# Fitting a nanobody to a charged helix-turn-helix surface

A surface rich in lysine, arginine and glutamate poses a chemical problem. Its charged groups are comfortable in water, so a binder that covers them must repay the lost hydration with salt bridges, hydrogen bonds or close packing. Here that surface belonged to a helix-turn-helix transcriptional regulator from Pseudomonas, and the binder was a nanobody. All structures and effects on binding below were computed, not measured.

Target sequence: MPTIAVRLKIERKRLELTQAEMAERCGISREIWCRYEQGKGLPGSEVLQAFLKAGGNVHFVLSGESPAEETLLIERFRACPKVLQDAILRALKTEH

Starting nanobody: QVQLQESGGGLVQAGGSLRLSCAASGSTDGIVRMGWYRQAPGKEREQVAGIKFDGTTYYADSVKGRFTISRDNDTVYLQMNSLKPEDTAVYYCAAVDVDYGDDDSRTEYWGQGTQVTVSS

The two are predicted to dock like this:
């Protein structure tokens, strides 16, 4: 069964960060983050809030739910300039 | 700590197909993306295609619709269809690793390259 520790590592790798870089963004030491990825502790709410701000998908980490196609769509949409985002939203409404 | 072994290059007629393979071995747990670059004589190396850990793909405009990158565990493939003489180059496999060494450093690994030659 995939654990929170495994999903934390999955998300760090998706963000293409080292453990040191992820830890810095979360305001903790690399050693503490490494323990979370080994299942030797659980991040508290302050760490998870920082993880979210760094681009981590907290919903996926806590629940294991992350349909790949929907996640990719959301990430690509968020990376678009606002003008393109608005155009996409208008296009999705056109057929309804 | 990661070794990349390319295979599948060769000589092919225009319009033909080739499939390149790149097997990663060693300490591969930290690899976050892999991809293919190419370098033609007198030109700069350019990224042709890439695939991230989560399956997200990238293609250069010059190969979209003709090339397909895929991954099976630690092996990445580049299916090259409808080859053109301008696709002639040395093709390199590359990988980005974020867990390199004891200090969890970022590094890039490269294969030695495989020649693809497309005759007109």
């Amino acid at each position: 069964m995939p654990t929170i520790a495994v999903r934390l590592k999955i998300e760090r790798k998706r963000l293409e960060l080292t453990q040191a870089e992820m830890a810095e963004r979360c305001g903790i030491s690399r050693e503490i983050w490494c323990r979370y990825e080994q299942g030797k502790g659980l991040p508290g709410s302050e760490v998870l809030q920082a993880f979210l701000k760094a681009g981590g998908n907290v919903h996926f980490v806590l629940s294991g739910e992350s349909p790949a196609e929907e996640t990719l769509l959301i990430e690509r949409f968020r990376a678009c300039p606002k003008v393109l985002q608005d155009a996409i939203l208008r296009a999705l409404k056109t057929e309804h | 700590q990661v070794q990349l072994q390319e295979s599948g290059g060769g000589l092919v007629q225009a319009g033909g197909s080739l499939r390149l393979s790149c097997a990663a071995s060693g300490s591969t747990d930290g690899i976050v993306r892999m991809g293919w670059y190419r370098q033609a004589p007198g030109k700069e190396r350019e990224q042709v295609a890439g695939i991230k850990f989560d399956g997200t793909t990238y293609y250069a405009d010059s190969v979209k619709g003709r090339f397909t990158i895929s991954r099976d565990n630690d092996t990445v493939y580049l299916q090259m269809n409808s080859l053109k003489p301008e696709d002639t180059a040395v093709y390199y496999c590359a990988a980005v690793d974020v867990d390199y060494g004891d200090d969890d450093s970022r590094t890039e690994y490269w294969g030695q390259g495989t020649q693809v030659t497309v005759s007109s």

Numbering runs sequentially along each chain, without an antibody scheme. The target's site comprised a helix running through Lys9 to Arg14, a loop from Glu16 to Thr18, and further helical residues including Gln19, Glu21, Arg30 and Cys34. The nanobody met it with its three binding loops, CDR1, CDR2 and CDR3. Each round edited the working design, meaning the best nanobody so far, and was judged against it.

## Round 1: Position 107

Threonine 107 to tyrosine changed a CDR3 residue with no steady hold on the target. For this binder, the edit was predicted to help binding, and it was kept. The tyrosine made no steady contact either, so the contacts did not explain the gain.

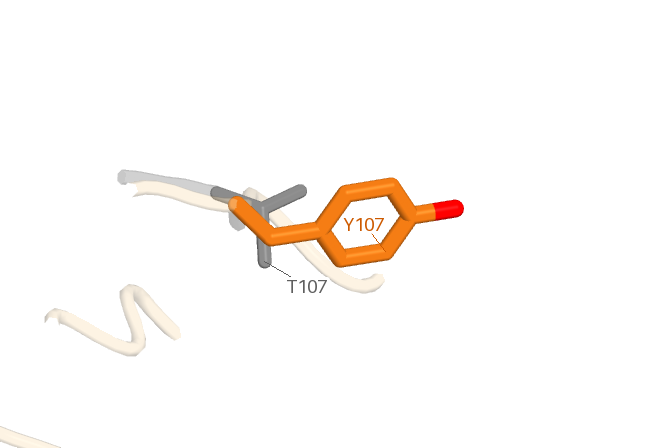
Threonine 107 to tyrosine, with the old side chain gray and the new one orange; target residues, blue in these close-ups, were too distant to draw. Here and below, any dashes link polar atoms that lie close in one sampled model; the text goes by what most predictions agree on, which may be fewer bonds.

## Round 2: Position 106

Arginine 106 to tryptophan replaced a CDR3 residue that formed a salt bridge with the target's Glu21 and a hydrogen bond to its Glu16 backbone. Predicted binding deteriorated sharply, and the edit was dropped. No reliable pose emerged. Tryptophan lacks arginine's charge and flexible reach, so it probably could not serve both partners.

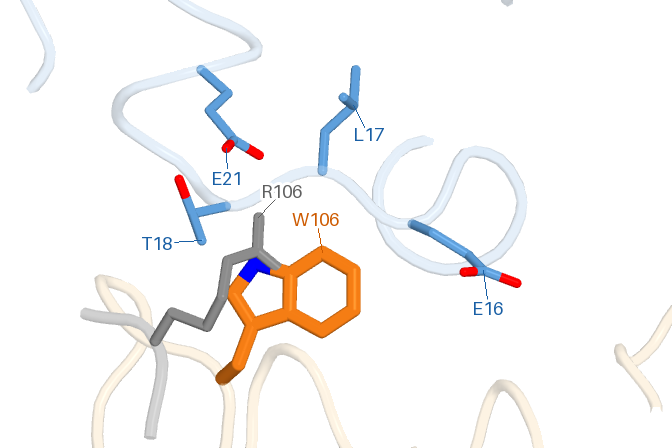
Arginine 106 to tryptophan, with target Glu16, Leu17, Thr18 and Glu21.

## Round 3: Position 98

Valine 98 to tyrosine enlarged a CDR3 side chain resting against the target's Glu16, Leu17 and Thr18. The computed verdict was a large loss, and valine stayed. The variant could not be placed with confidence, perhaps because a ring did not fit so close to the target's loop.

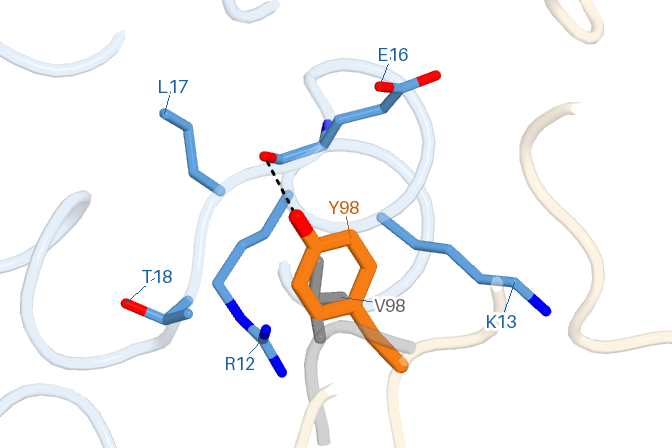
Valine 98 to tyrosine, with target Arg12, Lys13, Glu16, Leu17 and Thr18.

## Round 4: Position 105

Serine 105 to glycine removed a CDR3 side chain that only grazed the target's Thr18. The edit was predicted to hinder binding and was discarded. The pose became uncertain. Glycine frees the backbone, which may have loosened the loop beside the nanobody's Arg106.

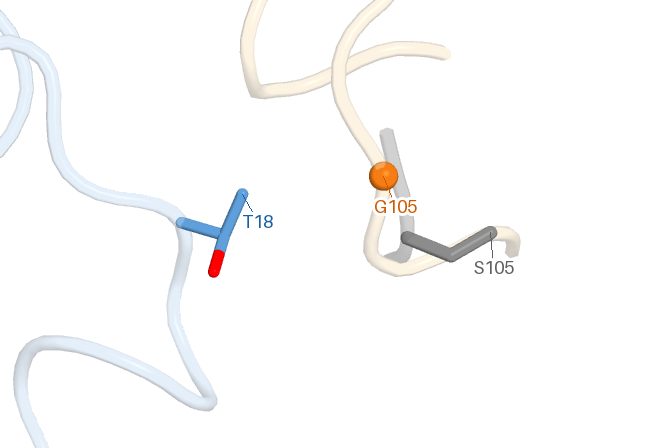
Serine 105 to glycine, with target Thr18.

## Round 5: Positions 98 and 104

Valine 98 to alanine came with aspartate 104 to leucine, both in CDR3. The valine lay against the target's Glu16 to Thr18 loop, and the aspartate against its Gln19. Modelled binding fell steeply, and neither edit was kept. There was no dependable pose. Alanine may have left a gap, but the two effects could not be separated.

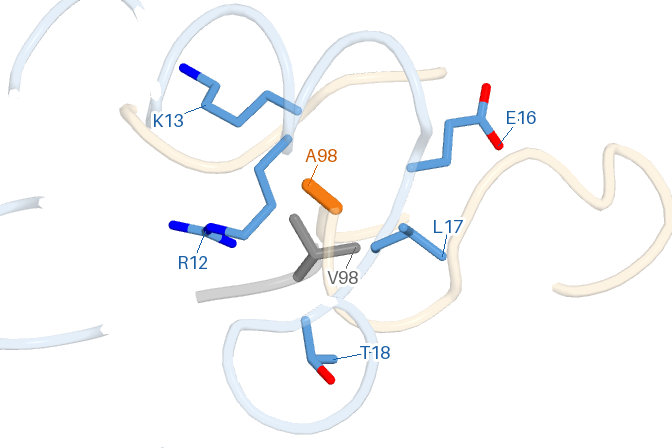
Valine 98 to alanine, laid onto the earlier pose, with target Arg12, Lys13, Glu16, Leu17 and Thr18.

## Round 6: Position 52

Lysine 52 to valine altered a CDR2 residue that formed a salt bridge with the target's Glu16. The predicted verdict was a heavy loss, so lysine remained. The complex had no convincing arrangement. A short, neutral side chain probably left that carboxylate short of a partner.

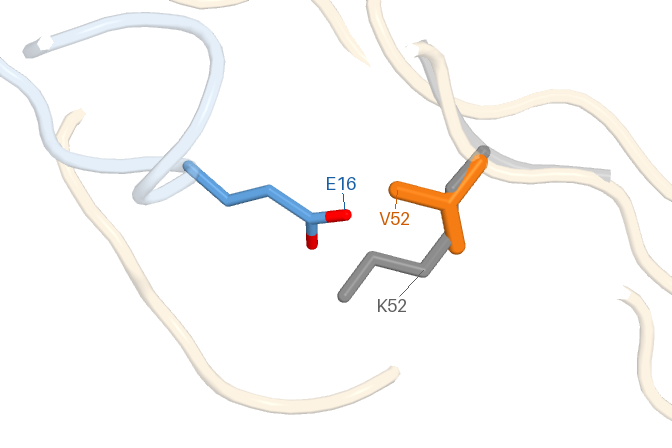
Lysine 52 to valine, laid onto the earlier pose, with target Glu16.

## Round 7: Position 102

Aspartate 102 to glycine changed a CDR3 residue without a lasting target contact. The edit was expected to hinder binding and was set aside. Glycine made no steady contact either, but the nanobody's Asp29 and Asp99 gained salt bridges to the target's Lys13, while its Asp104 stopped packing against the target's Gln19. A more flexible loop may have shifted, and the added salt bridges brought no net benefit.

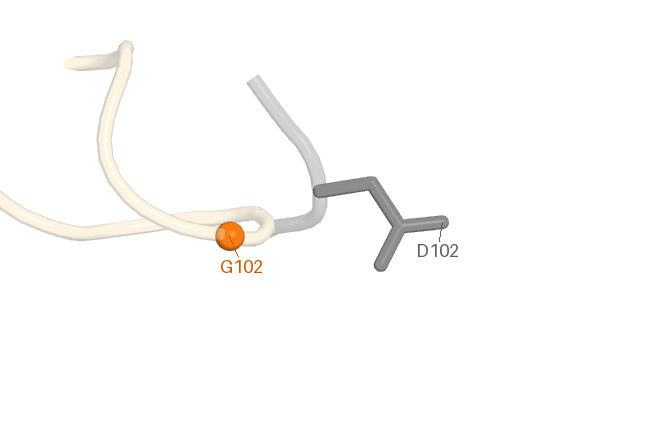
Aspartate 102 to glycine, with no target residue near enough to draw.

## Round 8: Position 52

Lysine 52 to arginine changed the CDR2 partner of the target's Glu16. Predicted binding improved, and arginine entered the working design. It preserved the salt bridge and added a hydrogen bond to the target's Arg14 backbone, while the nanobody's Phe53 gained packing against the target's Ile10. Arginine's broad guanidinium group probably helped by offering more hydrogen bonds while retaining the charge that valine had lacked.

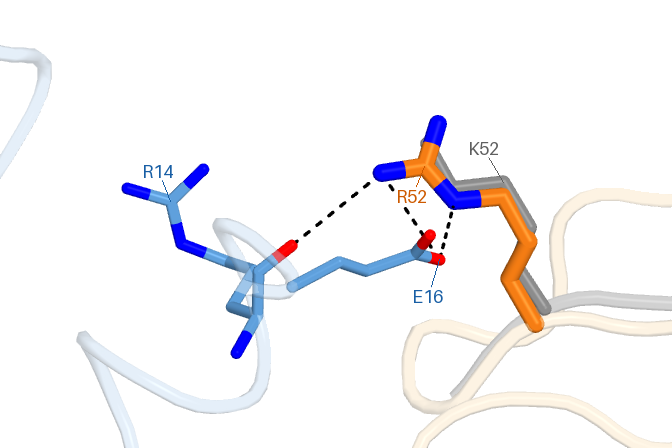
Lysine 52 to arginine, with target Arg14 and Glu16.

## Round 9: Positions 32 and 99

Valine 32 to tryptophan in CDR1 accompanied aspartate 99 to tyrosine in CDR3. The valine touched the target's Lys13 and Glu16, and the aspartate formed salt bridges with its Lys9 and Arg12. The computed verdict was a large loss, and both edits were dropped. No trustworthy pose remained. Crowding, the missing negative charge or both could have been responsible.

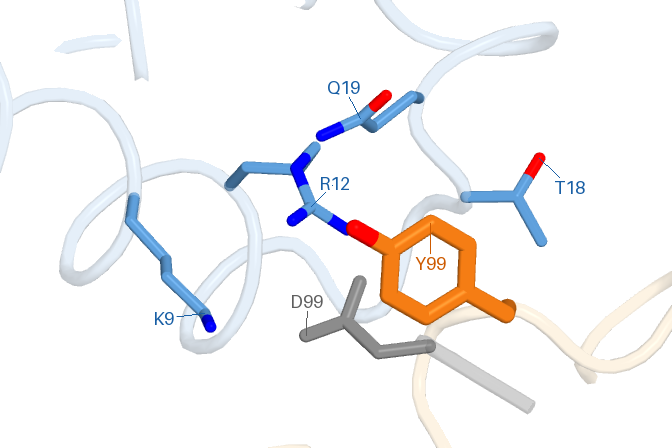
Aspartate 99 to tyrosine, laid onto the earlier pose, with target Lys9, Arg12, Thr18 and Gln19.

## Round 10: Position 31

Isoleucine 31 to leucine reshaped a CDR1 residue that just brushed the target's Lys13. This was predicted to hinder binding greatly, and isoleucine stayed. The pose was unresolved. So faint a contact could not explain the loss, although isoleucine's branching near the backbone may have supported the loop's shape.

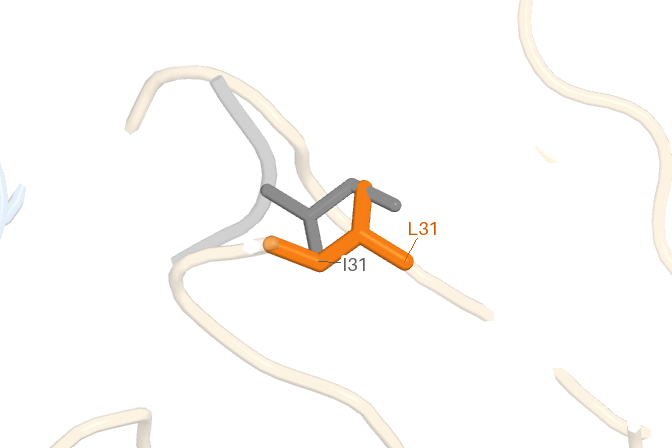
Isoleucine 31 to leucine, laid onto the earlier pose, with no target residue near enough to draw.

## Round 11: Position 104

Aspartate 104 to tyrosine replaced a CDR3 residue that lay against the target's Gln19 and, by now, formed a salt bridge with its Arg30. Modelled binding improved, and the edit was carried forward. Tyrosine packed against the target's Gln19, Arg30 and Cys34. Its broad ring apparently gained more from covering this patch than the aspartate had from pairing charges.

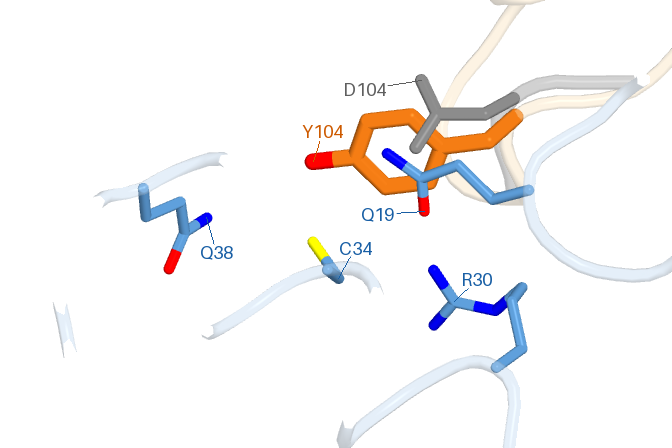
Aspartate 104 to tyrosine, with target Gln19, Arg30, Cys34 and Gln38.

## Round 12: Position 30

Glycine 30 to alanine added a methyl group where CDR1 lightly touched the target's Lys13. The predicted verdict was a loss, so glycine stayed. Alanine made the same faint contact, leaving the result unexplained, though the loop may have needed a backbone conformation that glycine adopts more easily.

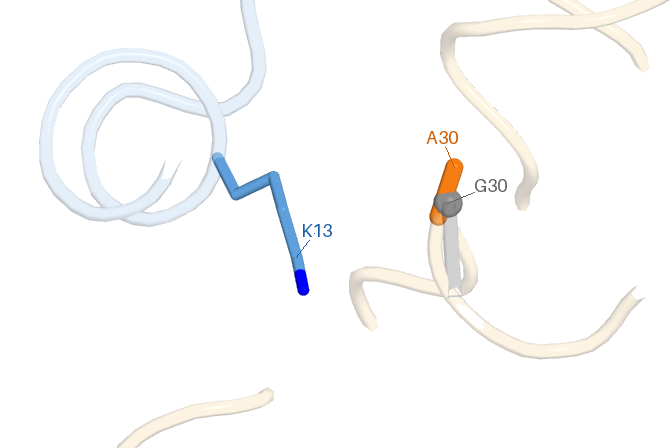
Glycine 30 to alanine, with target Lys13.

## Round 13: Position 32

Valine 32 to tyrosine changed the CDR1 residue nestled against the target's Lys13 and Glu16. For this binder, the edit was predicted to hinder binding severely, and it was discarded. The variant found no reliable placement, suggesting too little room for a ring.

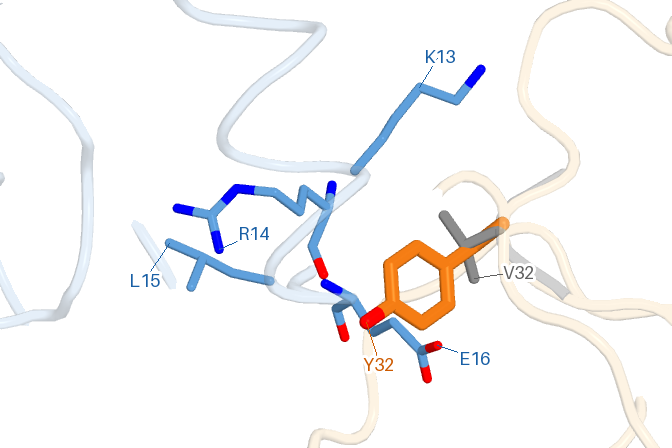
Valine 32 to tyrosine, laid onto the earlier pose, with target Lys13, Arg14, Leu15 and Glu16.

## Round 14: Position 32

Valine 32 to leucine added one carbon at the same contact with the target's Lys13 and Glu16. Computed binding deteriorated sharply, and valine remained. The pose was again uncertain. Since every larger residue tried here fared poorly, valine's compact shape probably mattered more than hydrophobicity alone.

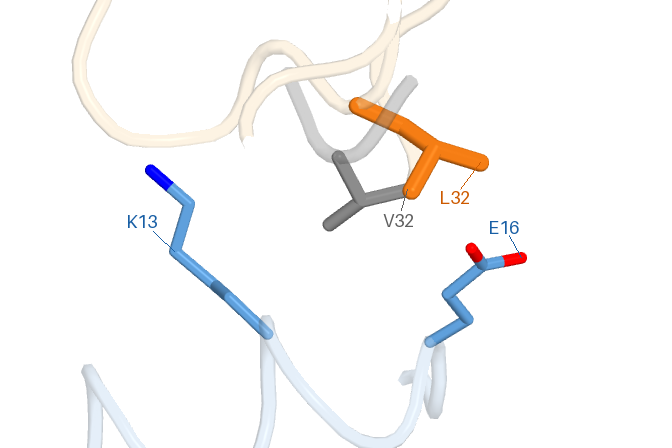
Valine 32 to leucine, with target Lys13 and Glu16.

## Round 15: Positions 31 and 103

Isoleucine 31 to glutamine in CDR1 came with aspartate 103 to tryptophan in CDR3. The old residues only skimmed the target's Lys13 and Arg30, respectively. The predicted verdict was a large loss, and neither edit was retained. No credible pose appeared. Round 10 made position 31 a suspect, but the tryptophan's share was unknown.

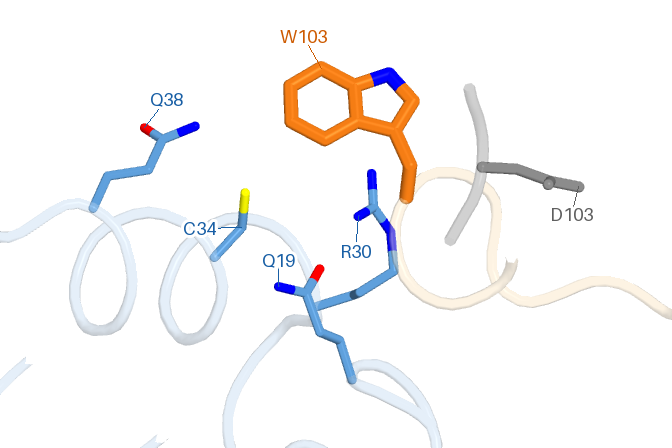
Aspartate 103 to tryptophan, with target Gln19, Arg30, Cys34 and Gln38.

## Round 16: Positions 54 and 105

Aspartate 54 to valine in CDR2 accompanied serine 105 to lysine in CDR3. The old residues made glancing contacts with the target's Arg14 and Thr18, respectively. Together the edits were predicted to help binding, and both were kept. Valine packed against Arg14, while lysine still only grazed Thr18. Arginine's hydrocarbon stem can suit a nonpolar neighbor, but neither edit was tested alone, so the gain belonged to the pair.

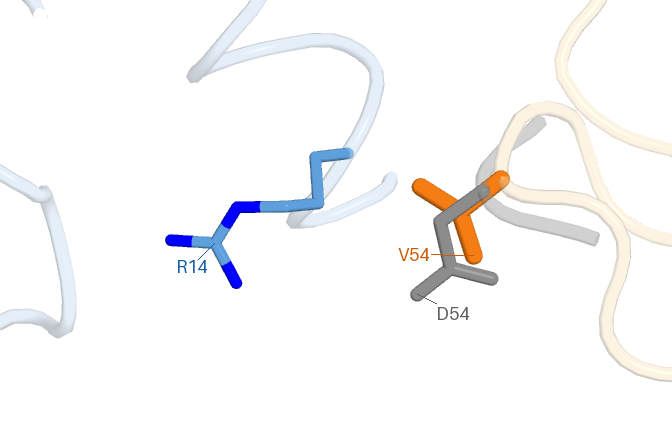
Aspartate 54 to valine, with target Arg14.

## Round 17: Position 104

Tyrosine 104 to aspartate restored the original CDR3 residue in place of the ring lying against the target's Gln19, Arg30 and Cys34. Predicted binding deteriorated, so tyrosine stayed. Aspartate still touched Gln19 and regained the Arg30 salt bridge, but lost Cys34. This supported the inference that broad packing was worth more here than the charge pair.

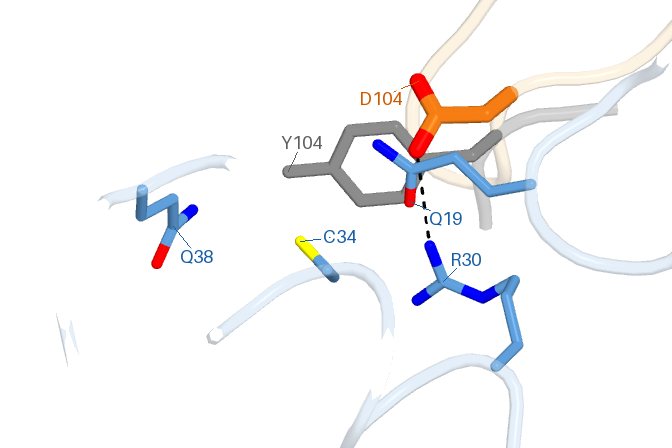
Tyrosine 104 to aspartate, with target Gln19, Arg30, Cys34 and Gln38.

## What this target wants from a binder

The best design came from round 16, carrying Arg52, Val54, Tyr104, Lys105 and Tyr107. It was predicted to bind far better than the starting nanobody, and its interface was modelled with moderate confidence.

Final nanobody: QVQLQESGGGLVQAGGSLRLSCAASGSTDGIVRMGWYRQAPGKEREQVAGIRFVGTTYYADSVKGRFTISRDNDTVYLQMNSLKPEDTAVYYCAAVDVDYGDDYKRYEYWGQGTQVTVSS

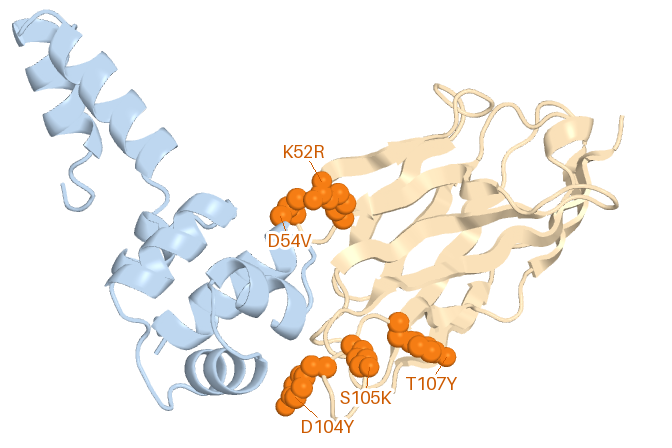
The whole final complex, with the target pale blue, the nanobody pale orange and the side chains that differ from the start as orange spheres.

The predictions favored positive partners for the target's glutamates: the nanobody's Arg33 and Arg52 for Glu16, and its Arg106 for Glu21. The nanobody's Asp29 paired with the target's Lys9, and its Asp99 with Lys9 and Arg12. Arg33 and Asp29 were never edited and Asp99 never alone, so their importance rested mainly on modelled contacts.

For packing, the predictions favored compact valines at nanobody positions 32 and 98, against the target's Lys13 to Thr18 stretch, and tyrosine at 104, across the target's Gln19, Arg30 and Cys34. The nanobody's Phe53 covered the target's Ile10 and Lys13, and its Val54, favored together with Lys105, met the target's Arg14. Tyrosine was also preferred at nanobody position 107, for reasons the contacts did not reveal.

In the nanobody, the predictions argued against enlarging either valine at 32 or 98, removing the positive charge at 52 or 106, replacing Gly30 or Ile31, and introducing glycine at 102 or 105.